Editing a minibinder against a Paenibacillus 2'-5' RNA ligase family protein

The target, a 2'-5' RNA ligase family protein from Paenibacillus or possibly one domain of it, has the sequence: MAFAIELFFDRANSLKIVHTWSILREQGAGSYLIESGSQPHITLAVFNEVDVNKINSILNRISQEANSFSLYLSSLGTFLTDEGTVFLAPVVTEQLLSIHRMVHELTNEYDEEKWVHYLPGKWVPHCTMTTNHSKEEGIRALDIIKNQFRPIDVIVERIGLVEFRPIKKHSEFALYN

The starting design is a 63-residue minibinder with the sequence: SDLDYEDSTFGYVVDDDGNKVFLYLERYKDGSYSLYVFPSNNIAIEFFYDSDDKLKKVTVYKL

Co-folded model of the target and the binder:
């Protein structure tokens, strides 16, 4: 089990992504996200272990200092690993980099627990569309999304702590508005 | 929102034209829940129920 600090979007755009996850499942292009109870998100950091109360206190502080912001999910990608996660990629803005940096600076006591792919300088921000799929399912997902989904302008409104596999939401805080 | 998420369930119904209309149920820890209905690619409708199954709010989202 692991713990993730995640950003969440405005309700309408989150529902648009959830609807797309349902379409992908029904067309045989991956089912993990809609079936797991995940919600559309961008992961900022992942930890093997944390004190949930300490992280929640940090996130509450971040929510009072960081503003909500717009984020343009402009492109479709896939990682070149065997897993081959298919994702929407944002235009990387200073606001996105700033909240990512803030999270890592304020959680530095947990640096030994952090997963390397989410560290500053190694992070590829993304919103997952399908994962835990076969190669054929991933290719099908790319085709479906390319043909049916247009870039969207989301509002990053909330930050939270999620434990995963299975999914358990520990906290969620509204960013400053 | 202020509501603590518990779990979700998905499904669909078939409309008069034979199209799947996806459903998405979110349950919250206090026993309340939202049913989302997607009548098209451009619209979601949320029906929010309290823990006594009483409809409290209907919200339309343009996607």
């Amino acid at each position: 089990m692991a713990f993730a600090i995640e950003l969440f979007f405005d309700r309408a755009n989150s529902l648009k992504i959830v609807h797309t996850w349902s379409i992908l499942r029904e067309q045989g292009a991956g089912s993990y996200l809609i079936e797991s109870g995940s919600q559309p998100h961008i992961t900022l950091a992942v930890f093997n272990e944390v004190d949930v109360n300490k992280i929640n206190s940090i996130l509450n502080r971040i929510s009072q200092e960081a503003n909500s912001f717009s984020l343009y999910l402009s492109s479709l990608g896939t990682f070149l690993t065997d897993e081959g996660t298919v994702f929407l990629a944002p235009v990387v803005t200073e606001q996105l980099l700033s909240i990512h940096r803030m999270v890592h600076e304020l959680t530095n006591e947990y640096d030994e627990e952090k997963w390397v792919h989410y560290l500053p300088g190694k992070w590829v921000p993304h919103c997952t569309m399908t994962t835990n799929h076969s190669k054929e399912e991933g290719i099908r997902a790319l085709d479906i999304i390319k043909n049916q989904f247009r870039p969207i302008d989301v509002i990053v409104e909330r930050i939270g702590l999620v434990e995963f596999r299975p999914i358990k939401k520990h906290s969620e805080f509204a960013l400053y508005n | 929102s202020d509501l603590d998420y518990e779990d979700s369930t998905f499904g669909y119904v078939v409309d008069d034209d034979g199209n799947k209309v996806f459903l998405y149920l979110e349950r919250y820890k206090d026993g309340s829940y939202s049913l989302y209905v997607f009548p098209s690619n451009n619209i979601a409708i949320e029906f929010f129920y309290d823990s006594d199954d009483k409809l409290k709010k209907v919200t339309v989202y343009k996607l």

The site is a helical stretch of the target from R11 to E26, together with I34 and the loop at G37. The binder lays its strands across it, with F10 against the target's R25, I34 and E35, and F22 against the target's H19, S22, I23 and E26. The binder's Y24 lies over the target's V18 and I34, while its Y36, F38 and Y61 gather around the target's L15. Salt bridges join binder K20 to target E26 and binder E26 to target R11.

The structures and changes in binding all come from a model's predictions, and none is measured. Each round edits the binder and is compared with the reference, the best design up to that point.

1. With D4M+Y5V+S8A, the binder is predicted to bind better. Its loop residue D4 has no steady partner, whereas M4 lies along the target's K169, H170 and S171, where a flexible nonpolar side chain can plausibly bury itself against the strand. V5 trades the tyrosine's contact and backbone hydrogen bond with target G37 for packing against target Q39, and A8 settles onto G37, which the serine only grazes. The binder's E26 also gains a hydrogen bond to Q39. The methionine's new patch is an attractive explanation, but the edits arrive together, and all three enter the reference.

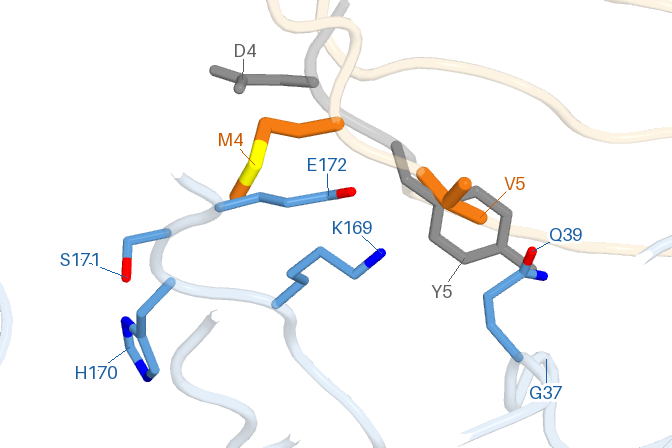
Y5V and D4M beside the target's G37, Q39 and K169 to E172, with old side chains gray, new ones orange and target residues blue. Each close-up shows one of several predicted models, with close polar atoms joined by dashes; the description keeps to bonds found in a majority of the models.

2. For the binder carrying Y12L+F22W+K29V+N41S, predicted association is strongly disfavored, and the model cannot place it reliably. In the reference, the binder's Y12 touches target E26, F22 fits against the helix, K29 hydrogen bonds to the backbone of target K169, and N41 rests on target H19. Tryptophan may be too large for the F22 site, but valine also lacks the lysine's donor group, so there are several suspects.

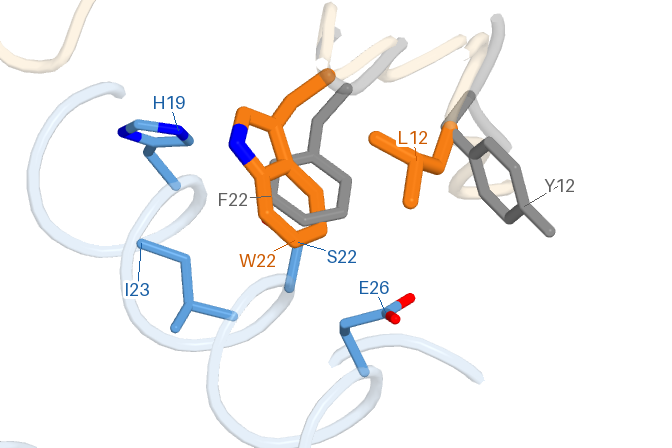
F22W and Y12L with the target's H19, S22, I23 and E26.

3. Next comes F10M+F22V+F38I+N41F, and predicted affinity worsens. No trustworthy pose emerges. Three binder rings become aliphatic at once: F10 over the target's S22, R25, E26 and I34, F22 beside it, and F38 over the target's L15 and H19. The replacements are still hydrophobic, which hints that the breadth of a ring matters, although the added bulk at binder position 41 could also interfere near H19.

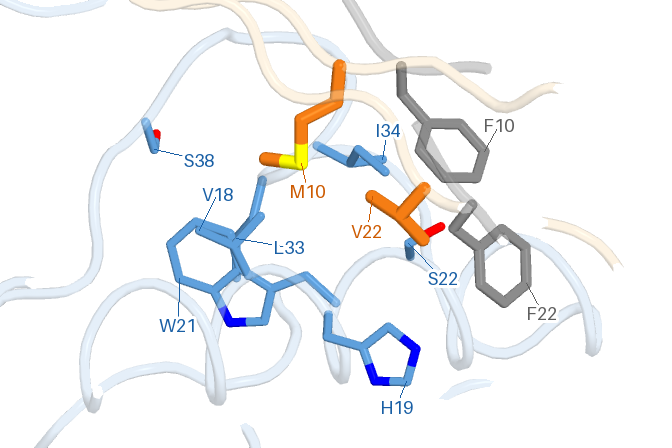
F10M and F22V among the target's V18, H19, W21, S22, L33, I34 and S38.

4. The model suggests that K29S+A44H+K62T leaves affinity far lower than before, with the binder's position uncertain. Serine is probably too short to keep binder K29's hydrogen bond to the backbone of target K169. The binder's A44 and K62 only brush the target's L15 and A12, respectively, yet a histidine in place of alanine might crowd the rings around L15.

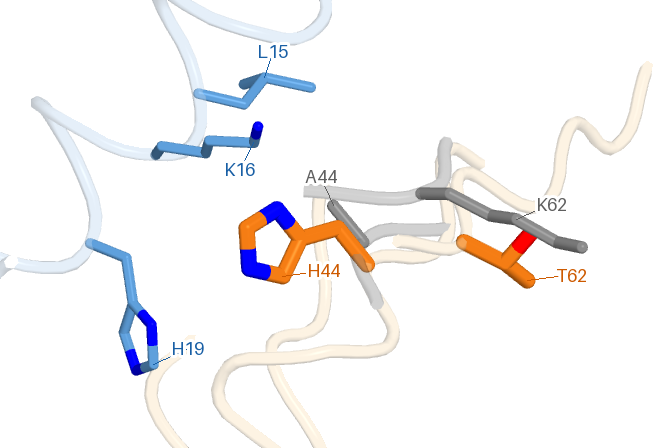
A44H and K62T near the target's L15, K16 and H19.

5. With K20N+L63D, the predicted direction of binding is downward, and the pose is unresolved. Asparagine cannot maintain binder K20's salt bridge with target E26. At the binder's C terminus, L63 leans on target K16. An aspartate might in principle pair with that lysine, but it gives up the leucine's nonpolar surface, and either loss could account for the result.

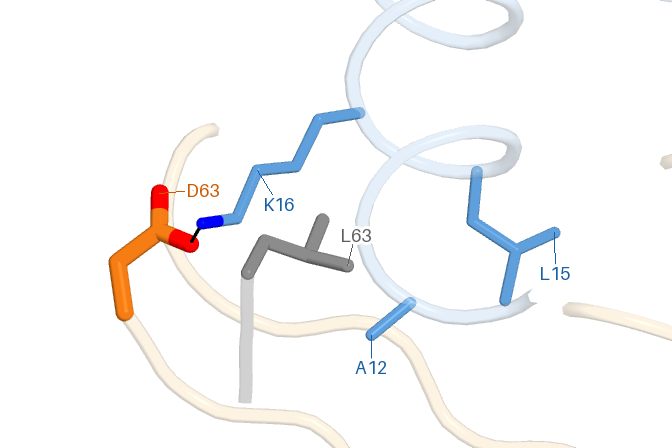
L63D beside the target's A12, L15 and K16.

6. Were the binder to take on F10L+E26T+F38P, the predicted result would be a large loss of binding. The model finds no convincing arrangement. Threonine removes the charge with which binder E26 pairs with target R11, and the binder loses its rings at 10 and 38. Proline also lacks the backbone NH used in strand pairing, so the fold itself may suffer.

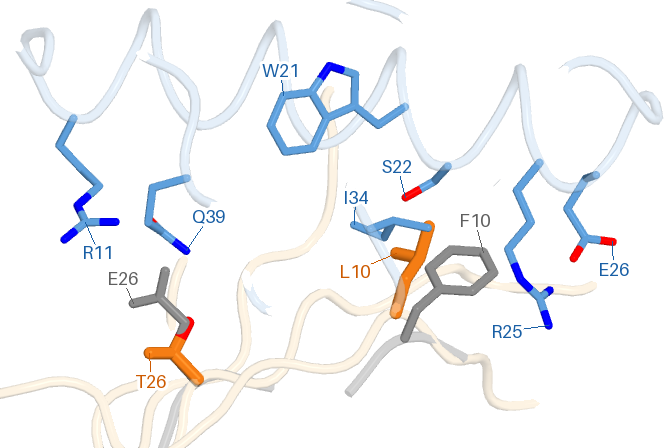
F10L and E26T, laid onto the earlier design's pose, with the target's R11, S22, R25, E26, I34 and Q39.

7. The binder carrying A8E+F22N+F38M+L63I is strongly disfavored in the prediction, again without a dependable pose. Glutamate puts a long, charged side chain where binder A8 sits close to target G37. Meanwhile the binder's F22 and F38, which both touch target H19, lose their rings. L63I looks mild by comparison, though its effect cannot be separated.

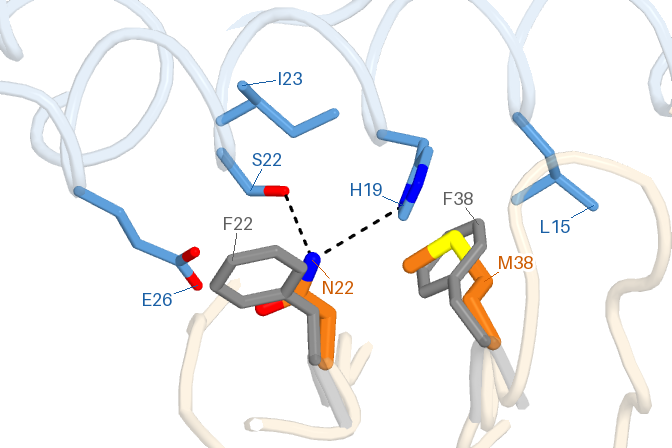
F22N and F38M with the target's L15, H19, S22, I23 and E26.

8. On making E26P+F38H+L63F, we see predicted affinity fall sharply and the placement become uncertain. Proline in the binder's second strand removes the salt bridge to target R11 and may distort the sheet. Histidine keeps a ring at binder position 38 but is more polar, perhaps a poor match for target L15, and F63 brings extra bulk toward target K16.

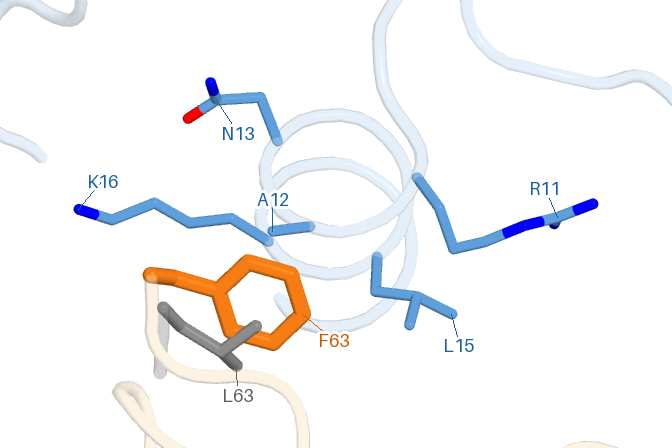
L63F, laid onto the earlier design's pose, near the target's R11, A12, N13, L15 and K16.

9. According to the model, D2W+F22R+E26S leaves affinity much lower, with no pose to rely on. The binder's D2 only skims target R158, so there is little contact to lose there. More likely costs are the broken salt bridge to target R11 and the exchange of binder F22, which covers target I23 and its neighbors, for a charged side chain.

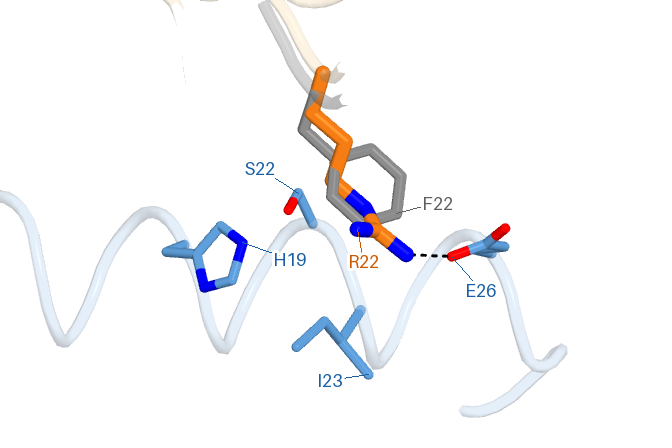
F22R facing the target's H19, S22, I23 and E26.

10. For F10H+D16A+Y24R+N41K, predicted binding goes down. Here the contacts can be read. The binder's H10 stays on target I34 and hydrogen bonds to its backbone, but abandons the target's S22, R25 and E26. Binder R24 keeps target V18, leaves I34 and hydrogen bonds to the backbone of target S38. Binder K41 holds target H19 more loosely than the asparagine does, and position 16 has no steady contact either way. The shrunken footprint at position 10 may outweigh the new hydrogen bonds.

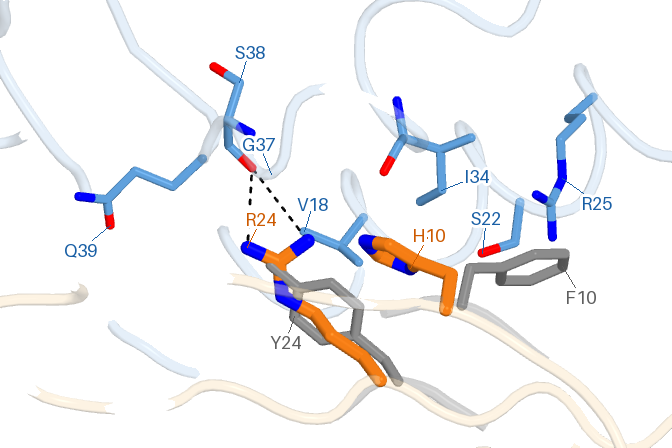
F10H and Y24R with the target's V18, S22, R25, I34 and G37 to Q39.

11. Give the binder D7S+Y24R, and the predicted result is a large improvement in binding. R24 again lies against target V18 and reaches the backbone of target S38, a job that suits arginine's nonpolar stem and hydrogen-bonding tip. Binder A44 comes onto target L15, and binder E26 lets go of target Q39. Position 7 has no steady contact before or after, so R24 is the likelier cause, although it is not tested alone. Its identical contacts in round 10 suggest that the trouble there lies with its companions. Both edits are carried forward.

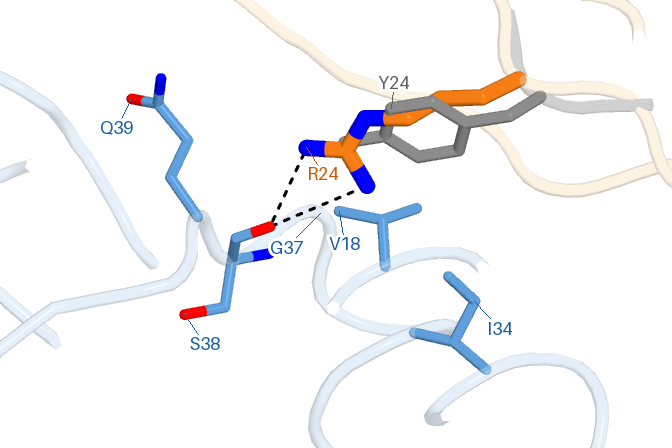
Y24R with the target's V18, I34, G37, S38 and Q39.

12. With Y36F+N42E+F48E+K62P, modelled association is favored over the reference. Losing its hydroxyl costs binder residue 36 a hydrogen bond to target R11, but the ring stays against R11 and L15, and binder E46 now forms a salt bridge with that arginine. The binder's F38 extends to target V18 and its L63 to target H19, while F22 leaves H19. Neither E42 nor E48 touches the target steadily, and P62 only grazes target K16. The gain may reflect a resettling of the sheet, and all four edits join the reference.

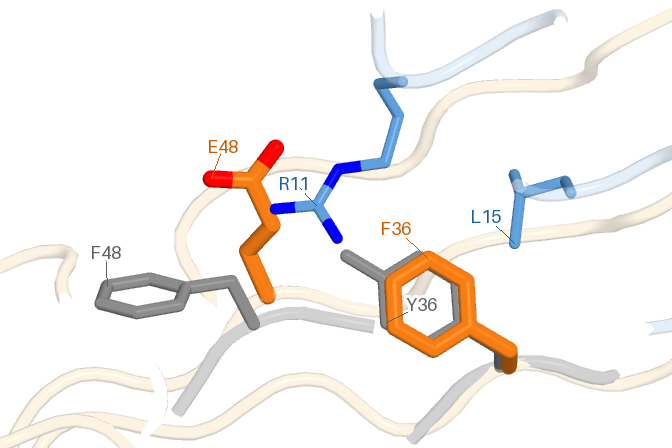
Y36F and F48E, with the target's R11 and L15.

13. The edits are now F22L+R24K, and predicted affinity worsens greatly. Both look conservative, yet binder L22 keeps only target S22, losing I23 and E26. Binder K24 loses the hydrogen bond to target S38 and scarcely reaches V18. The binder's M4, V5 and F10 also shuffle their contacts. Keeping hydrophobicity at one position and charge at the other is apparently not enough, so shape and reach probably count at one or both.

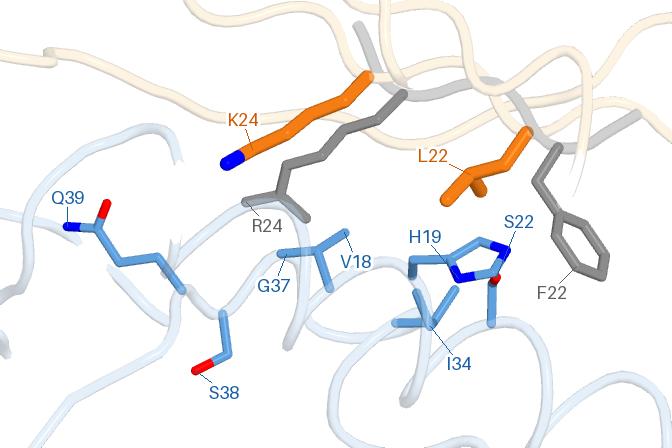
F22L and R24K with the target's V18, H19, S22, I34 and G37 to Q39.

14. The model suggests that F47Y+D53G leaves affinity lower than before. Neither binder position has a steady target contact with either residue, so the interface offers no explanation. An effect on the binder's own fold is possible.

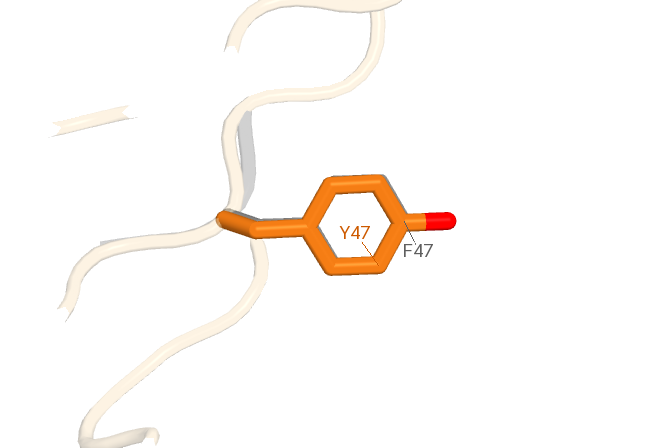
F47Y, with no target residue close enough to be drawn.

15. For L3A+E6L+S40N, the predicted direction of binding is upward. Binder positions 3 and 6 make no steady contact, and N40 brushes target H19 as lightly as the serine does. The salt bridge from binder E46 to target R11 actually disappears, which suggests it is dispensable. The contacts do not account for this gain, but the variant becomes the reference.

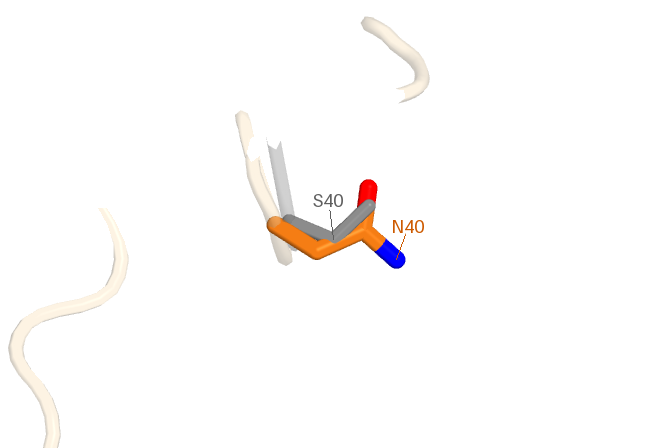
S40N, with no target residue near enough to appear.

16. Were the binder to take on M4R+F10Y, we would expect a large loss of binding. Its M4 spans the target's K169 to E172, while R4 retains only E172, perhaps because a positive charge sits poorly beside K169. Binder Y10 keeps the phenylalanine's contacts with the target's S22, R25 and I34. This points toward position 4, though a cost from the added hydroxyl is not excluded. Binder E46 regains its salt bridge to target R11 without rescuing the variant.

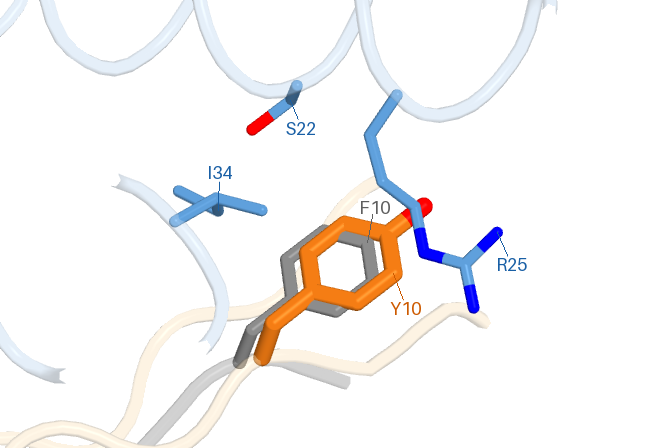
F10Y against the target's S22, R25 and I34.

17. For the binder carrying E26M+Y28E, computed association is strongly disfavored relative to the reference. Target R11 loses both the salt bridge from binder E26 and a hydrogen bond from binder Y28. M26 lies against target G37 instead, and E28 only skims target K169, so the relocated acid does not take over. The pose shifts, with the binder's A3 and V5 meeting target K168 and M4 losing most of its patch. The polar links to R11 plausibly help hold the sheet in position.

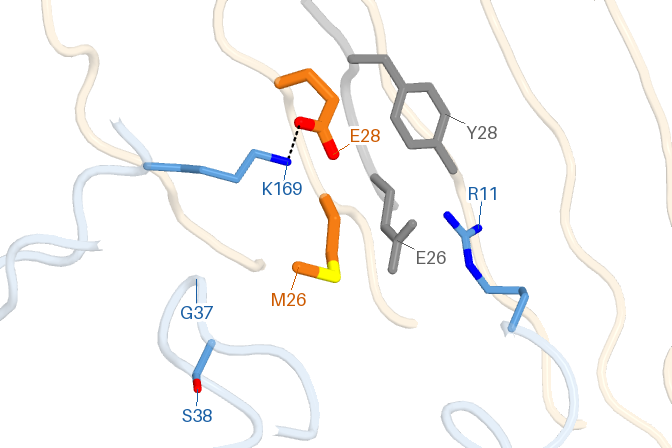
E26M and Y28E with the target's R11, G37, S38 and K169.

18. With D2S+M4R+F10L+F22R, predicted affinity drops steeply, and the binder can no longer be placed with confidence. D2 makes only slight contact with target R158. The other edits replace the binder's methionine along the target strand and both rings around target S22, so the likely cause is a loss of packing in several places at once.

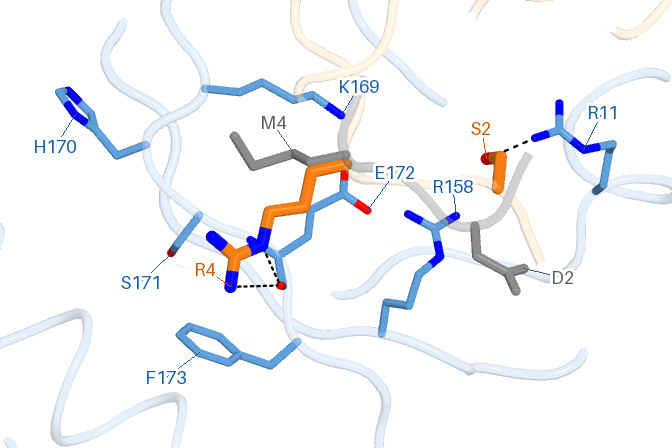
M4R and D2S near the target's R11, R158 and K169 to F173.

The best design overall is that of round 15, which accumulates the edits of rounds 1, 11, 12 and 15. It is predicted to bind far better than the start, and the model is confident of its interface. Its sequence is: SDAMVLSATFGYVVDDDGNKVFLRLERYKDGSYSLFVFPNNEIAIEFEYDSDDKLKKVTVYPL

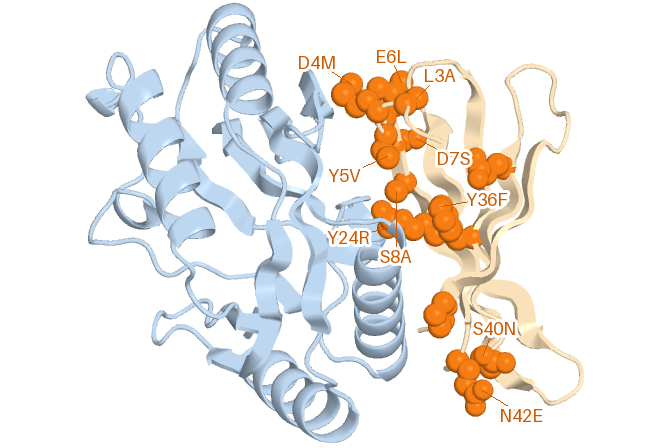
The final complex, with the target pale blue, the binder pale orange and the side chains that differ from the start as orange spheres.

The predictions favor a binder that covers the target's helical face with aromatic rings. Phenylalanine is preferred at binder position 10, against the target's S22, R25 and I34, at 22, against its S22, I23 and E26, and at 38, against its L15, V18 and H19. Every variant replacing one of these ranks lower, although always with other edits present. The binder's F36, A44, Y61 and L63 complete a largely nonpolar enclosure of target L15. At the other edge, the favored design has methionine at binder position 4 along the target's K169 to E172, valine at 5 against target Q39, and a small alanine at 8 against target G37.

Around that packing, the predictions favor polar side chains with the reach to meet specific partners. Binder R24 crosses target V18 to the backbone of target S38, binder E26 and Y28 hold target R11, binder K20 pairs with target E26, and binder N41 hydrogen bonds to target H19. They argue against shrinking or charging the central rings, putting arginine at binder position 4, placing proline in the contacting strands and stripping target R11 of its partners. Even conservative swaps at the interface deserve caution, and edits away from it can move the prediction in either direction.